Binder mutants against a DUF4272 domain-containing protein

The target is a DUF4272 domain-containing protein from Pseudomonadota.

Target sequence: MITSELDNCPPDEVREASEIARRALALFGVVGLGLGAPHSEIYSWLREENLWDELSPSELAYVSAKEPTRKQSIDATWKSEALAVLLWSLEKTEYLPAITEQCDTSIFQELLPPYANISPSEFIASAKRRPDDVLIGMADELMDYHWQVRDAQIHSKPTDLDIEIIQERHHAINWVIGYDGAPWDDVTTDT

Starting binder sequence, the first parent: MDEWEEFREIVSPNWEFFFESSKTGKVDDEEYEEYKKQFGDAVKELARLRQEFREEEKEEEEEQ

Backbone model:
């Protein structure tokens, strides 16, 4: 696809493990704020751990809001599904949670700093990820689930699939595989 | 009464523990297990709370 040394469209390349790890830490700050973490503590933590510049524009707006709305906070908690995909991609869990069930947000603290007395910088520097074909295969699987739930909605069929779970996981895995090379806020799921 | 804000208040001690641990760089295993259990019990309600919020948004949109 990309055939020249100069290219205005970044290639589809699976993100490096350290890049996924930084994204996961910043996203955990956002999820934590939605789950009731004190705003001043999240703000300080992101700055002190050099994660502030990793926040996407939409995340920066949320973290910077003096009085975020209930909807903003609830939306931030749904990003725990995206975080589960990032942590799975980093081999921090053996399985993605079942597609019909919300992830268990209580396990994130045992997968992330400061657990095991590891710092955020050590977490990033030691990061490893799953092979390209495994990650790309999961993106294909999530795209298929996304089509299934959309089909059920269009045809008014009952389904046990939850669009919120699928949408967040599909967005995250597409970012992991470098879909269109898009930054976090701009990654699409084409569904 | 706002069940969403009650949930956030219930989990607050877990977050205080997390940030204390982050500042020292050390995690007390006994305290960690206690807070993990309390947080896990509280987040079991998260699915229901998010579902109720979706229904409230849907009803408000239909009334407009």
């Amino acid at each position: 696809m990309i055939t020249s040394e100069l290219d205005n469209c970044p290639p589809d390349e699976v993100r490096e493990a350290s890049e996924i790890a930084r994204r996961a830490l910043a996203l955990f700050g956002v999820v934590g704020l939605g789950l009731g973490a004190p705003h001043s503590e999240i703000y300080s933590w992101l700055r002190e751990e050099n994660l502030w510049d990793e926040l996407s524009p939409s995340e920066l707006a949320y973290v910077s809001a003096k009085e975020p709305t209930r909807k903003q906070s609830i939306d931030a908690t749904w990003k725990s599904e995206a975080l589960a995909v990032l942590l799975w991609s980093l081999e921090k869990t053996e399985y993605l949670p079942a597609i019909t069930e919300q992830c268990d947000t209580s396990i994130f603290q045992e997968l992330l700093p400061p657990y095991a007395n590891i710092s955020p910088s050590e977490f990033i520097a030691s990061a490893k990820r799953r092979p390209d074909d495994v990650l790309i295969g999961m993106a294909d699987e999530l795209m298929d689930y996304h089509w299934q739930v959309r089909d059920a909605q269009i045809h008014s069929k009952p389904t046990d699939l939850d669009i919120e779970i699928i949408q967040e996981r599909h967005h995250a895995i597409n970012w992991v595989i470098g879909y269109d090379g898009a930054p976090w806020d701009d990654v699409t799921t084409d569904t | 009464m706002d069940e969403w804000e009650e949930f956030r208040e219930i989990v607050s001690p877990n977050w205080e523990f997390f940030f204390e641990s982050s500042k020292t760089g050390k995690v007390d295993d006994e305290e960690y297990e206690e807070y993990k259990k309390q947080f896990g019990d509280a987040v079991k309600e998260l699915a229901r709370l998010r579902q109720e919020f979706r229904e409230e948004e849907k009803e408000e949109e239909e009334e407009q």

Structures and outcomes alike are computed here: each result is a predicted change in binding, and none has been measured.

1. Thr24 sits near the end of the binder's first helix and has no steady contact with the target. The first mutant carries a single substitution, tyrosine in place of Thr24. Is complex formation with the target predicted to be favoured or disfavoured by it? Result: Disfavoured, in the prediction. Tyr24 finds no steady target contact either. Nearby, the binder's Lys23 loses its salt bridge with target Glu41, and Val27 loses its contact with target Pro114. A likely reason is that a bulky aromatic side chain brings no contact of its own here, while its neighbours lose theirs.

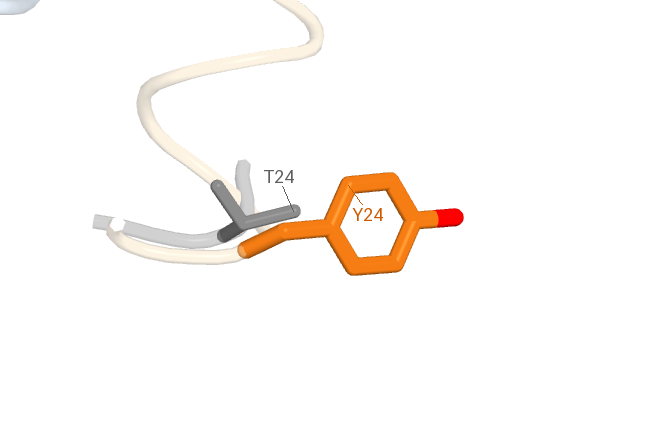
Tyrosine in place of Thr24, with the old side chain in gray and the new one in orange; no target residue, which would be blue, is close enough to be drawn. Throughout, dashed lines are the polar contacts of just the one model drawn; the text follows the consensus of the predictions, so the two can differ.

2. Two substitutions come together in the next mutant: lysine in place of Asn14 and methionine in place of Phe53. In the parent, Asn14 on the first helix hydrogen-bonds to target Gln109, and Phe53 on the second helix lies against target Arg70, Lys71 and Ile74. Does the pair favour predicted binding or disfavour it? Result: It disfavours binding strongly, according to the model. Lys14 makes no steady contact, and Met53 keeps Lys71 and Ile74 but not Arg70. The lost hydrogen bond may contribute, but the two changes cannot be separated here.

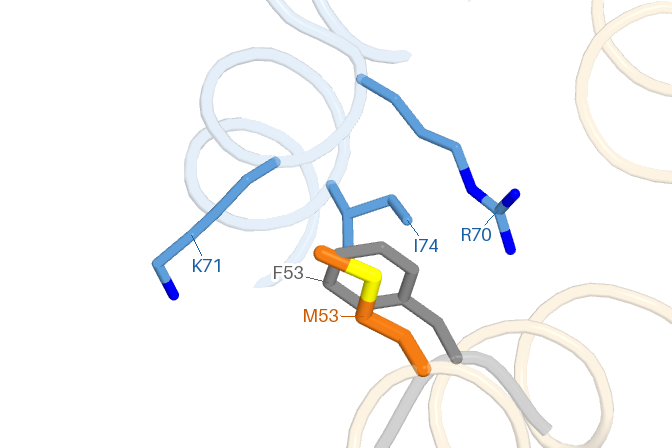
Methionine in place of Phe53, near target residues Arg70, Lys71 and Ile74.

3. Now isoleucine replaces Val11, which only grazes target Leu35 from the first helix, and arginine replaces Phe53, which rests on Arg70, Lys71 and Ile74. Does this double mutant strengthen the predicted binding of the binder to the target? Result: No, binding is predicted to get much weaker. Ile11 touches Leu35 as lightly as valine did. Arg53 still reaches Ile74 but now lies close to Lys71, and two positive charges repel, which probably hurts. The pairing still leaves the blame unproven.

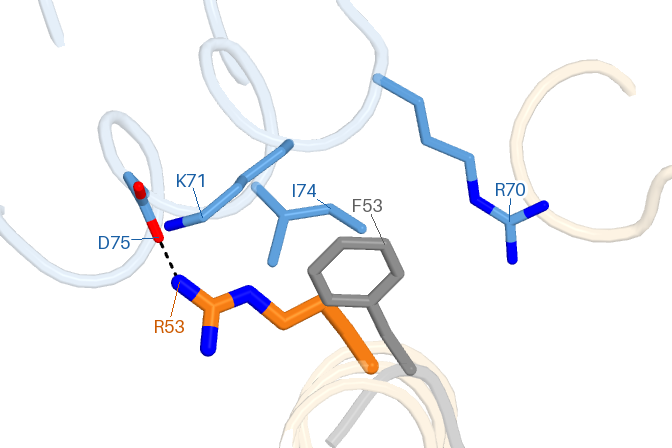
Arginine in place of Phe53, near target residues Arg70, Lys71, Ile74 and Asp75.

4. The substitutions here are proline in place of Ser22 and alanine in place of Tyr32. Ser22, late in the first helix, lightly touches target Trp45 and Pro114. Tyr32, in the second helix, lies against target Gln109, Glu110 and Tyr115 and hydrogen-bonds to Glu110, including its backbone. Is complex formation expected to be favoured or disfavoured? Result: Disfavoured, by prediction. Pro22 has no steady contact, and Ala32 is left with a faint touch on Tyr115. Alanine is small and cannot form tyrosine's side-chain hydrogen bonds, a plausible cause, though proline's share is unknown.

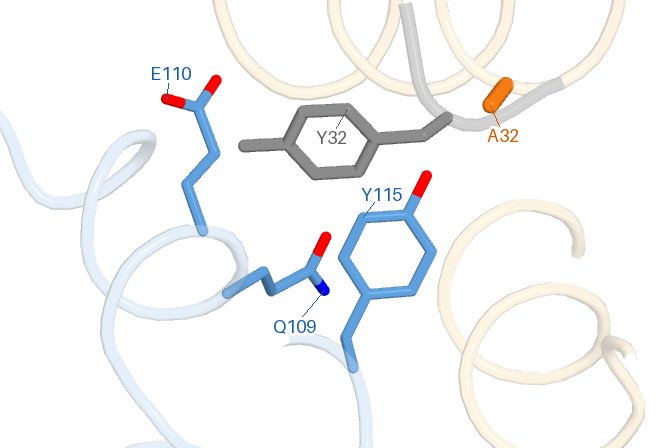
Alanine in place of Tyr32, near target residues Gln109, Glu110 and Tyr115.

5. Ala47, in the second helix, has only a slight contact with target Gln102. The substitution is proline in place of Ala47. Does it favour predicted binding or disfavour it? Result: It favours binding in the model, and Pro47 is carried forward in a new parent. Pro47 rests more fully against Gln102, perhaps because its side chain is larger than alanine's. The surroundings shift too: the binder's Arg50 trades contact with target Ile74 for contact with Thr77, and Arg54 leaves Trp78.

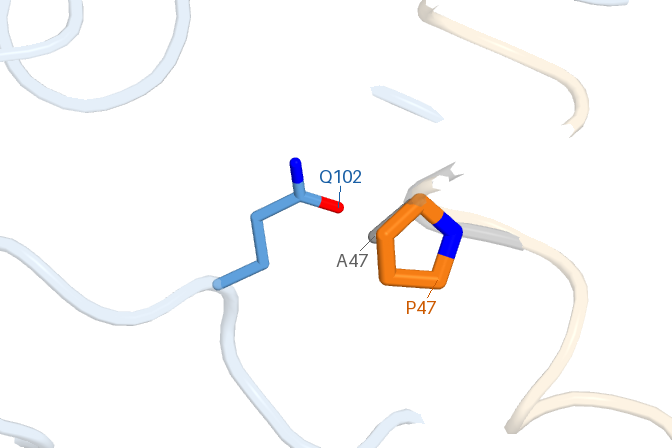
Proline in place of Ala47, near target residue Gln102.

6. Ser21, near the end of the first helix, lightly touches target Pro114. Put aspartate in place of Ser21: does this strengthen the predicted binding? Result: No, binding is predicted to get weaker. Asp21 has no steady contact, and Val27 and Tyr32 of the binder lose contacts with Pro114 and Tyr115. A negative charge probably gains little beside a nonpolar proline.

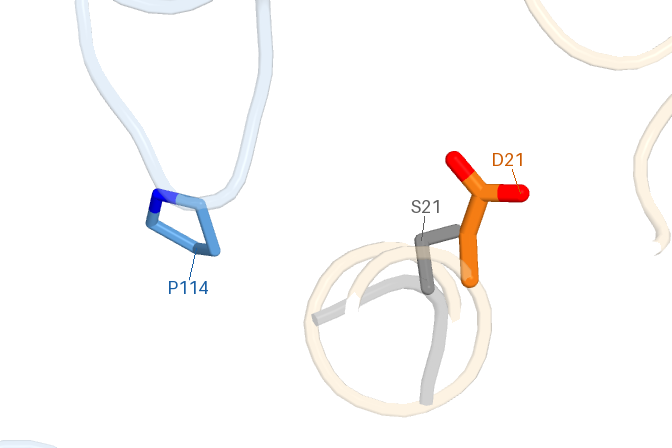
Aspartate in place of Ser21, near target residue Pro114.

7. Back to Val11, which brushes target Leu35 and Gly36. This time the only substitution is threonine in place of Val11. Is complex formation predicted to be favoured or disfavoured? Result: Neither; predicted formation is essentially unaffected, and the parent stays. Thr11 gains a hydrogen bond to the backbone of Leu35, as its polar side chain allows. But the binder's Trp15 loses its own bond to that backbone, and Lys23 loses its salt bridge with Glu41, so gains and losses may offset each other.

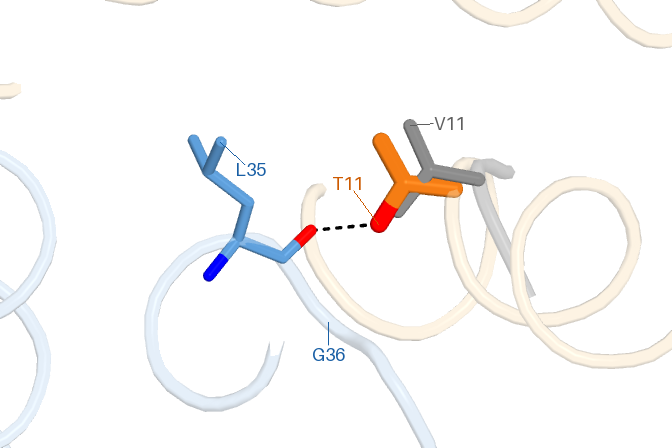
Threonine in place of Val11, near target residues Leu35 and Gly36.

8. Phe39, on the second helix, lies against target Ser106. Does tyrosine in place of Phe39 favour predicted binding or disfavour it? Result: Neither, it seems, in the model. Tyr39 keeps Ser106 and adds Gln109, while contacts elsewhere are both won and lost. Tyrosine retains the aromatic ring, which may be why little changes.

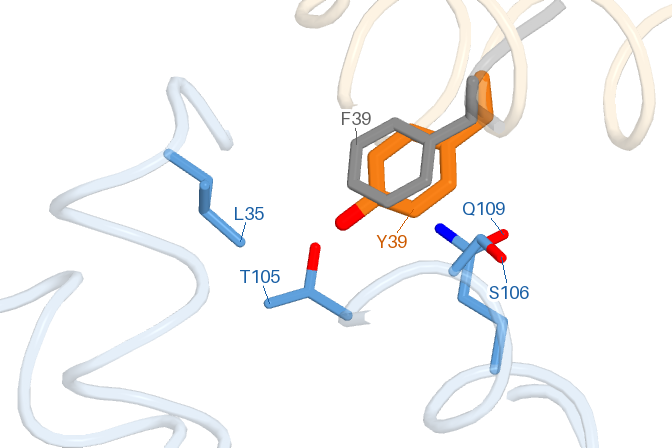
Tyrosine in place of Phe39, near target residues Leu35, Thr105, Ser106 and Gln109.

9. The same Phe39 now becomes leucine, and in the same mutant arginine takes the place of Glu56, which forms a salt bridge with target Arg70 from the second helix. Do the two substitutions strengthen the predicted binding? Result: No, the model expects weaker binding. Leu39 touches Ser106 and Gln109, but Arg56 has no steady contact. Swapping a negative charge for a positive one removes the attraction to Arg70, a possible cause, though either substitution could be responsible.

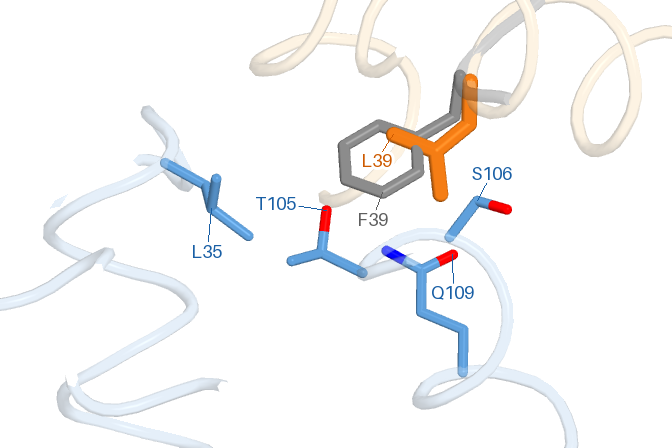
Leucine in place of Phe39, near target residues Leu35, Thr105, Ser106 and Gln109.

10. Two first-helix substitutions follow: asparagine in place of Ser12, which has no steady contact, and methionine in place of Trp15. Trp15 lies against target Phe28, Gly32, Gly36, Ala37 and Pro38 and hydrogen-bonds to the backbone of Leu35. Is complex formation predicted to be favoured or disfavoured by the pair? Result: Favoured, in the prediction, and both substitutions join Pro47 in the new parent. Met15 keeps only Ala37. Asn12, however, hydrogen-bonds to the backbone of Gly36 and rests on Pro38, its longer polar side chain perhaps making up some of the loss. The contacts do not fully explain the gain, nor do they say which substitution earns it.

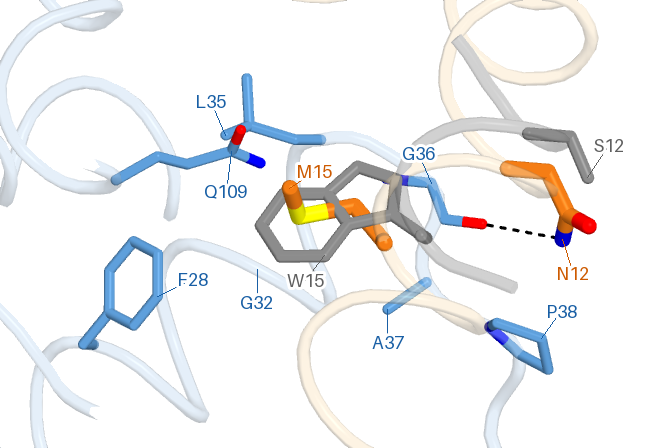
Asparagine in place of Ser12 and methionine in place of Trp15, near target residues Phe28, Gly32, Leu35, Gly36, Ala37, Pro38 and Gln109.

11. Phe53 still lies against target Arg70, Lys71 and Ile74. Does histidine in place of Phe53, alone, favour predicted binding or disfavour it? Result: Neither, as far as the model can tell. His53 gives up Arg70 but keeps Lys71 and Ile74. It is smaller and more polar than phenylalanine yet still aromatic, and the contacts it keeps may suffice.

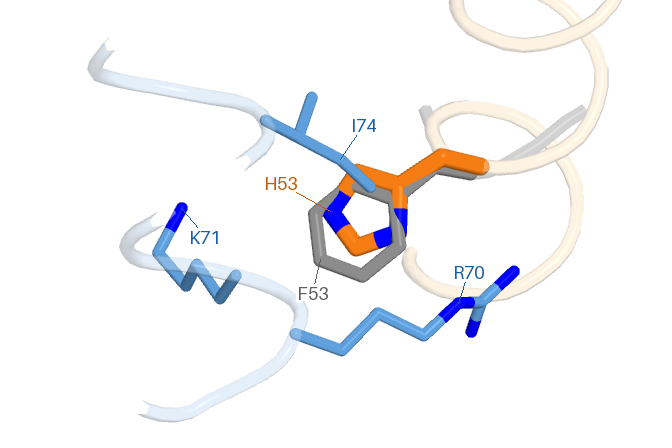
Histidine in place of Phe53, near target residues Arg70, Lys71 and Ile74.

12. In the current parent, Phe39 reaches target Leu35, Thr105, Ser106 and Gln109. Leucine in place of Phe39 now stands alone: does it strengthen the predicted binding? Result: No, binding is predicted to get weaker. Leu39 keeps only Gln109. Further off, the binder's Trp4 loses a hydrogen bond to Ser73, and Arg8 loses contacts with Leu35 and Ser73. Leucine is nonpolar too, but smaller and without a ring, so it probably covers less of this surface.

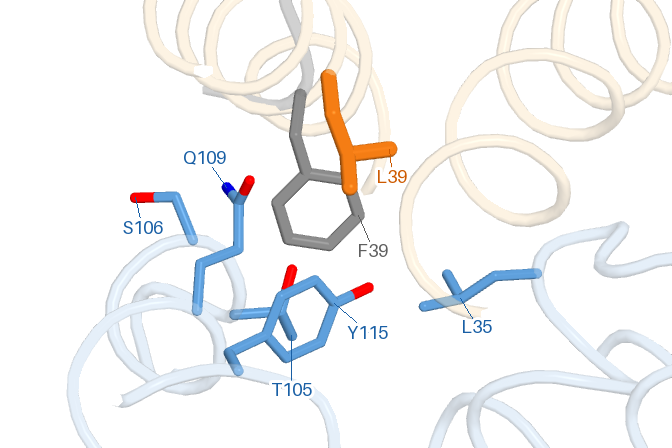
Leucine in place of Phe39, near target residues Leu35, Thr105, Ser106, Gln109 and Tyr115.

13. Met15, the newcomer, touches target Ala37. Is complex formation predicted to be favoured or disfavoured by isoleucine in place of Met15? Result: Disfavoured, in the prediction. Yet Ile15 touches more of the target: Gly32, Leu35 and Ala37. Its own contacts therefore do not explain the result. Losses nearby might, since Asn14 drops its hydrogen bond to Gln109 and Phe18 its contact with Phe28.

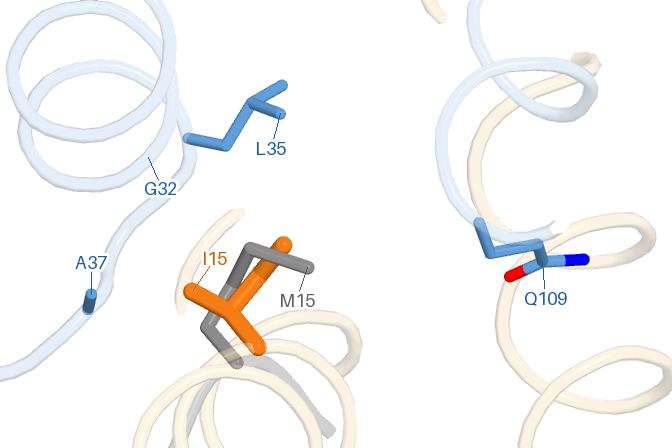
Isoleucine in place of Met15, near target residues Gly32, Leu35, Ala37 and Gln109.

14. Glu16, on the first helix, rests on target Pro38 but sits close to target Glu41, which is also negative. Does glutamine in place of Glu16 favour predicted binding or disfavour it? Result: Neither, by the model's estimate. Gln16 keeps Pro38 and removes the like charge, so that repulsion probably costs little here.

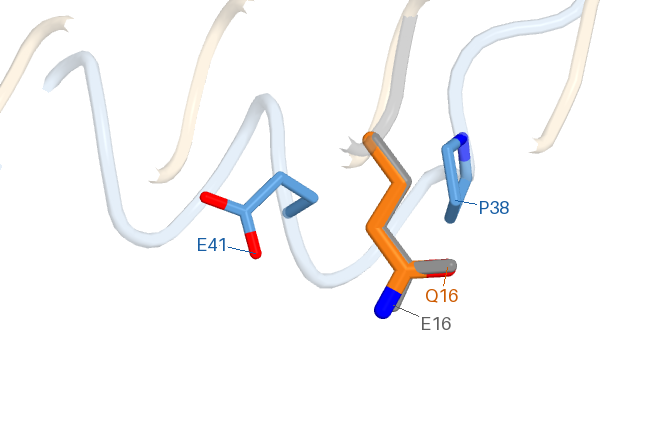
Glutamine in place of Glu16, near target residues Pro38 and Glu41.

15. Phe19, on the first helix, lies against target Phe28, Gly29, Gly32, Glu41, Ile42 and Trp45. Does glycine in place of Phe19 strengthen the predicted binding? Result: No, binding is predicted to get much weaker. Gly19 has only a faint touch on Glu41. Glycine has no side chain to replace the large nonpolar ring, the likely main reason.

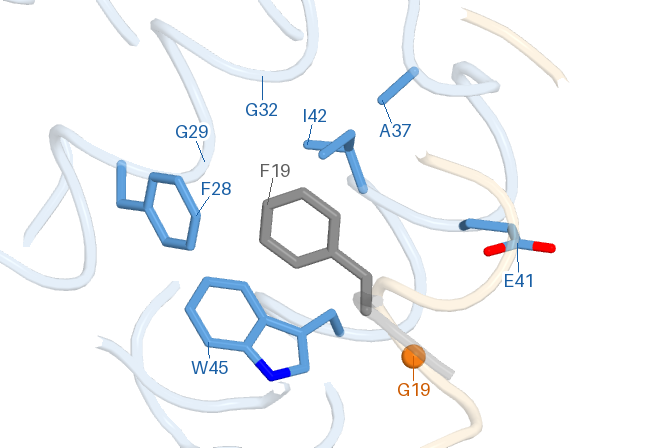
Glycine in place of Phe19, near target residues Phe28, Gly29, Gly32, Ala37, Glu41, Ile42 and Trp45.

The best design overall is therefore the parent that carries Asn12, Met15 and Pro47. It is predicted to bind far better than the starting binder.

Final binder sequence: MDEWEEFREIVNPNMEFFFESSKTGKVDDEEYEEYKKQFGDAVKELPRLRQEFREEEKEEEEEQ

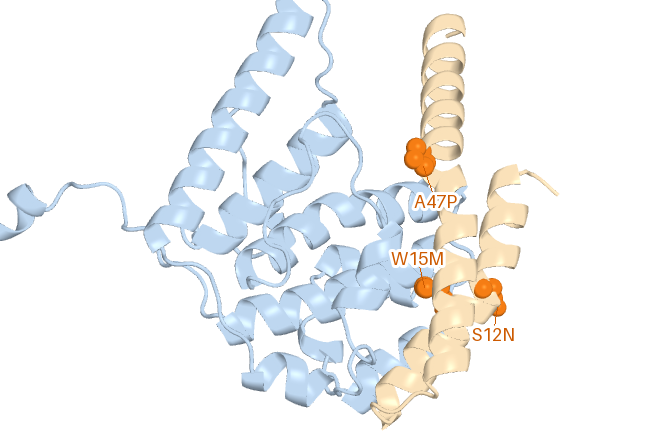
The whole final complex, with the target in pale blue, the binder in pale orange, and the side chains that differ from the start, Asn12, Met15 and Pro47, as orange spheres.

What does this target want from a binder? The predictions favor a large aromatic side chain at position 19, set among target Phe28, Ile42 and Trp45; glycine there is the clearest single loss. Position 39 also favors an aromatic ring: phenylalanine and tyrosine fare alike, while leucine fares worse, alone or paired. Position 53 accepts phenylalanine or histidine. Arginine and methionine there appear only in much weaker double mutants, so their own effects stay open, though a positive charge beside target Lys71 looks unwise.

Proline is favored over alanine at 47, against target Gln102. At 15, methionine is favored over isoleucine; its advantage over tryptophan is tied to Asn12, whose polar side chain reaches the backbone of target Gly36. Position 11 takes valine or threonine, and position 16 glutamate or glutamine, with little predicted difference.

Near the end of the first helix, the predictions advise against aspartate at 21 and tyrosine at 24. Keeping Asn14, Tyr32 and Glu56, which bond to target Gln109, the backbone of Gln109 and Arg70 in the final model, is prudent, but their replacements were tried only in pairs. The salt bridges from Lys23 to target Glu41 and Glu48, Arg54 to Asp162 and Glu57 to Lys71 suggest matching opposite charges at the rim, though no substitution tests those three residues directly.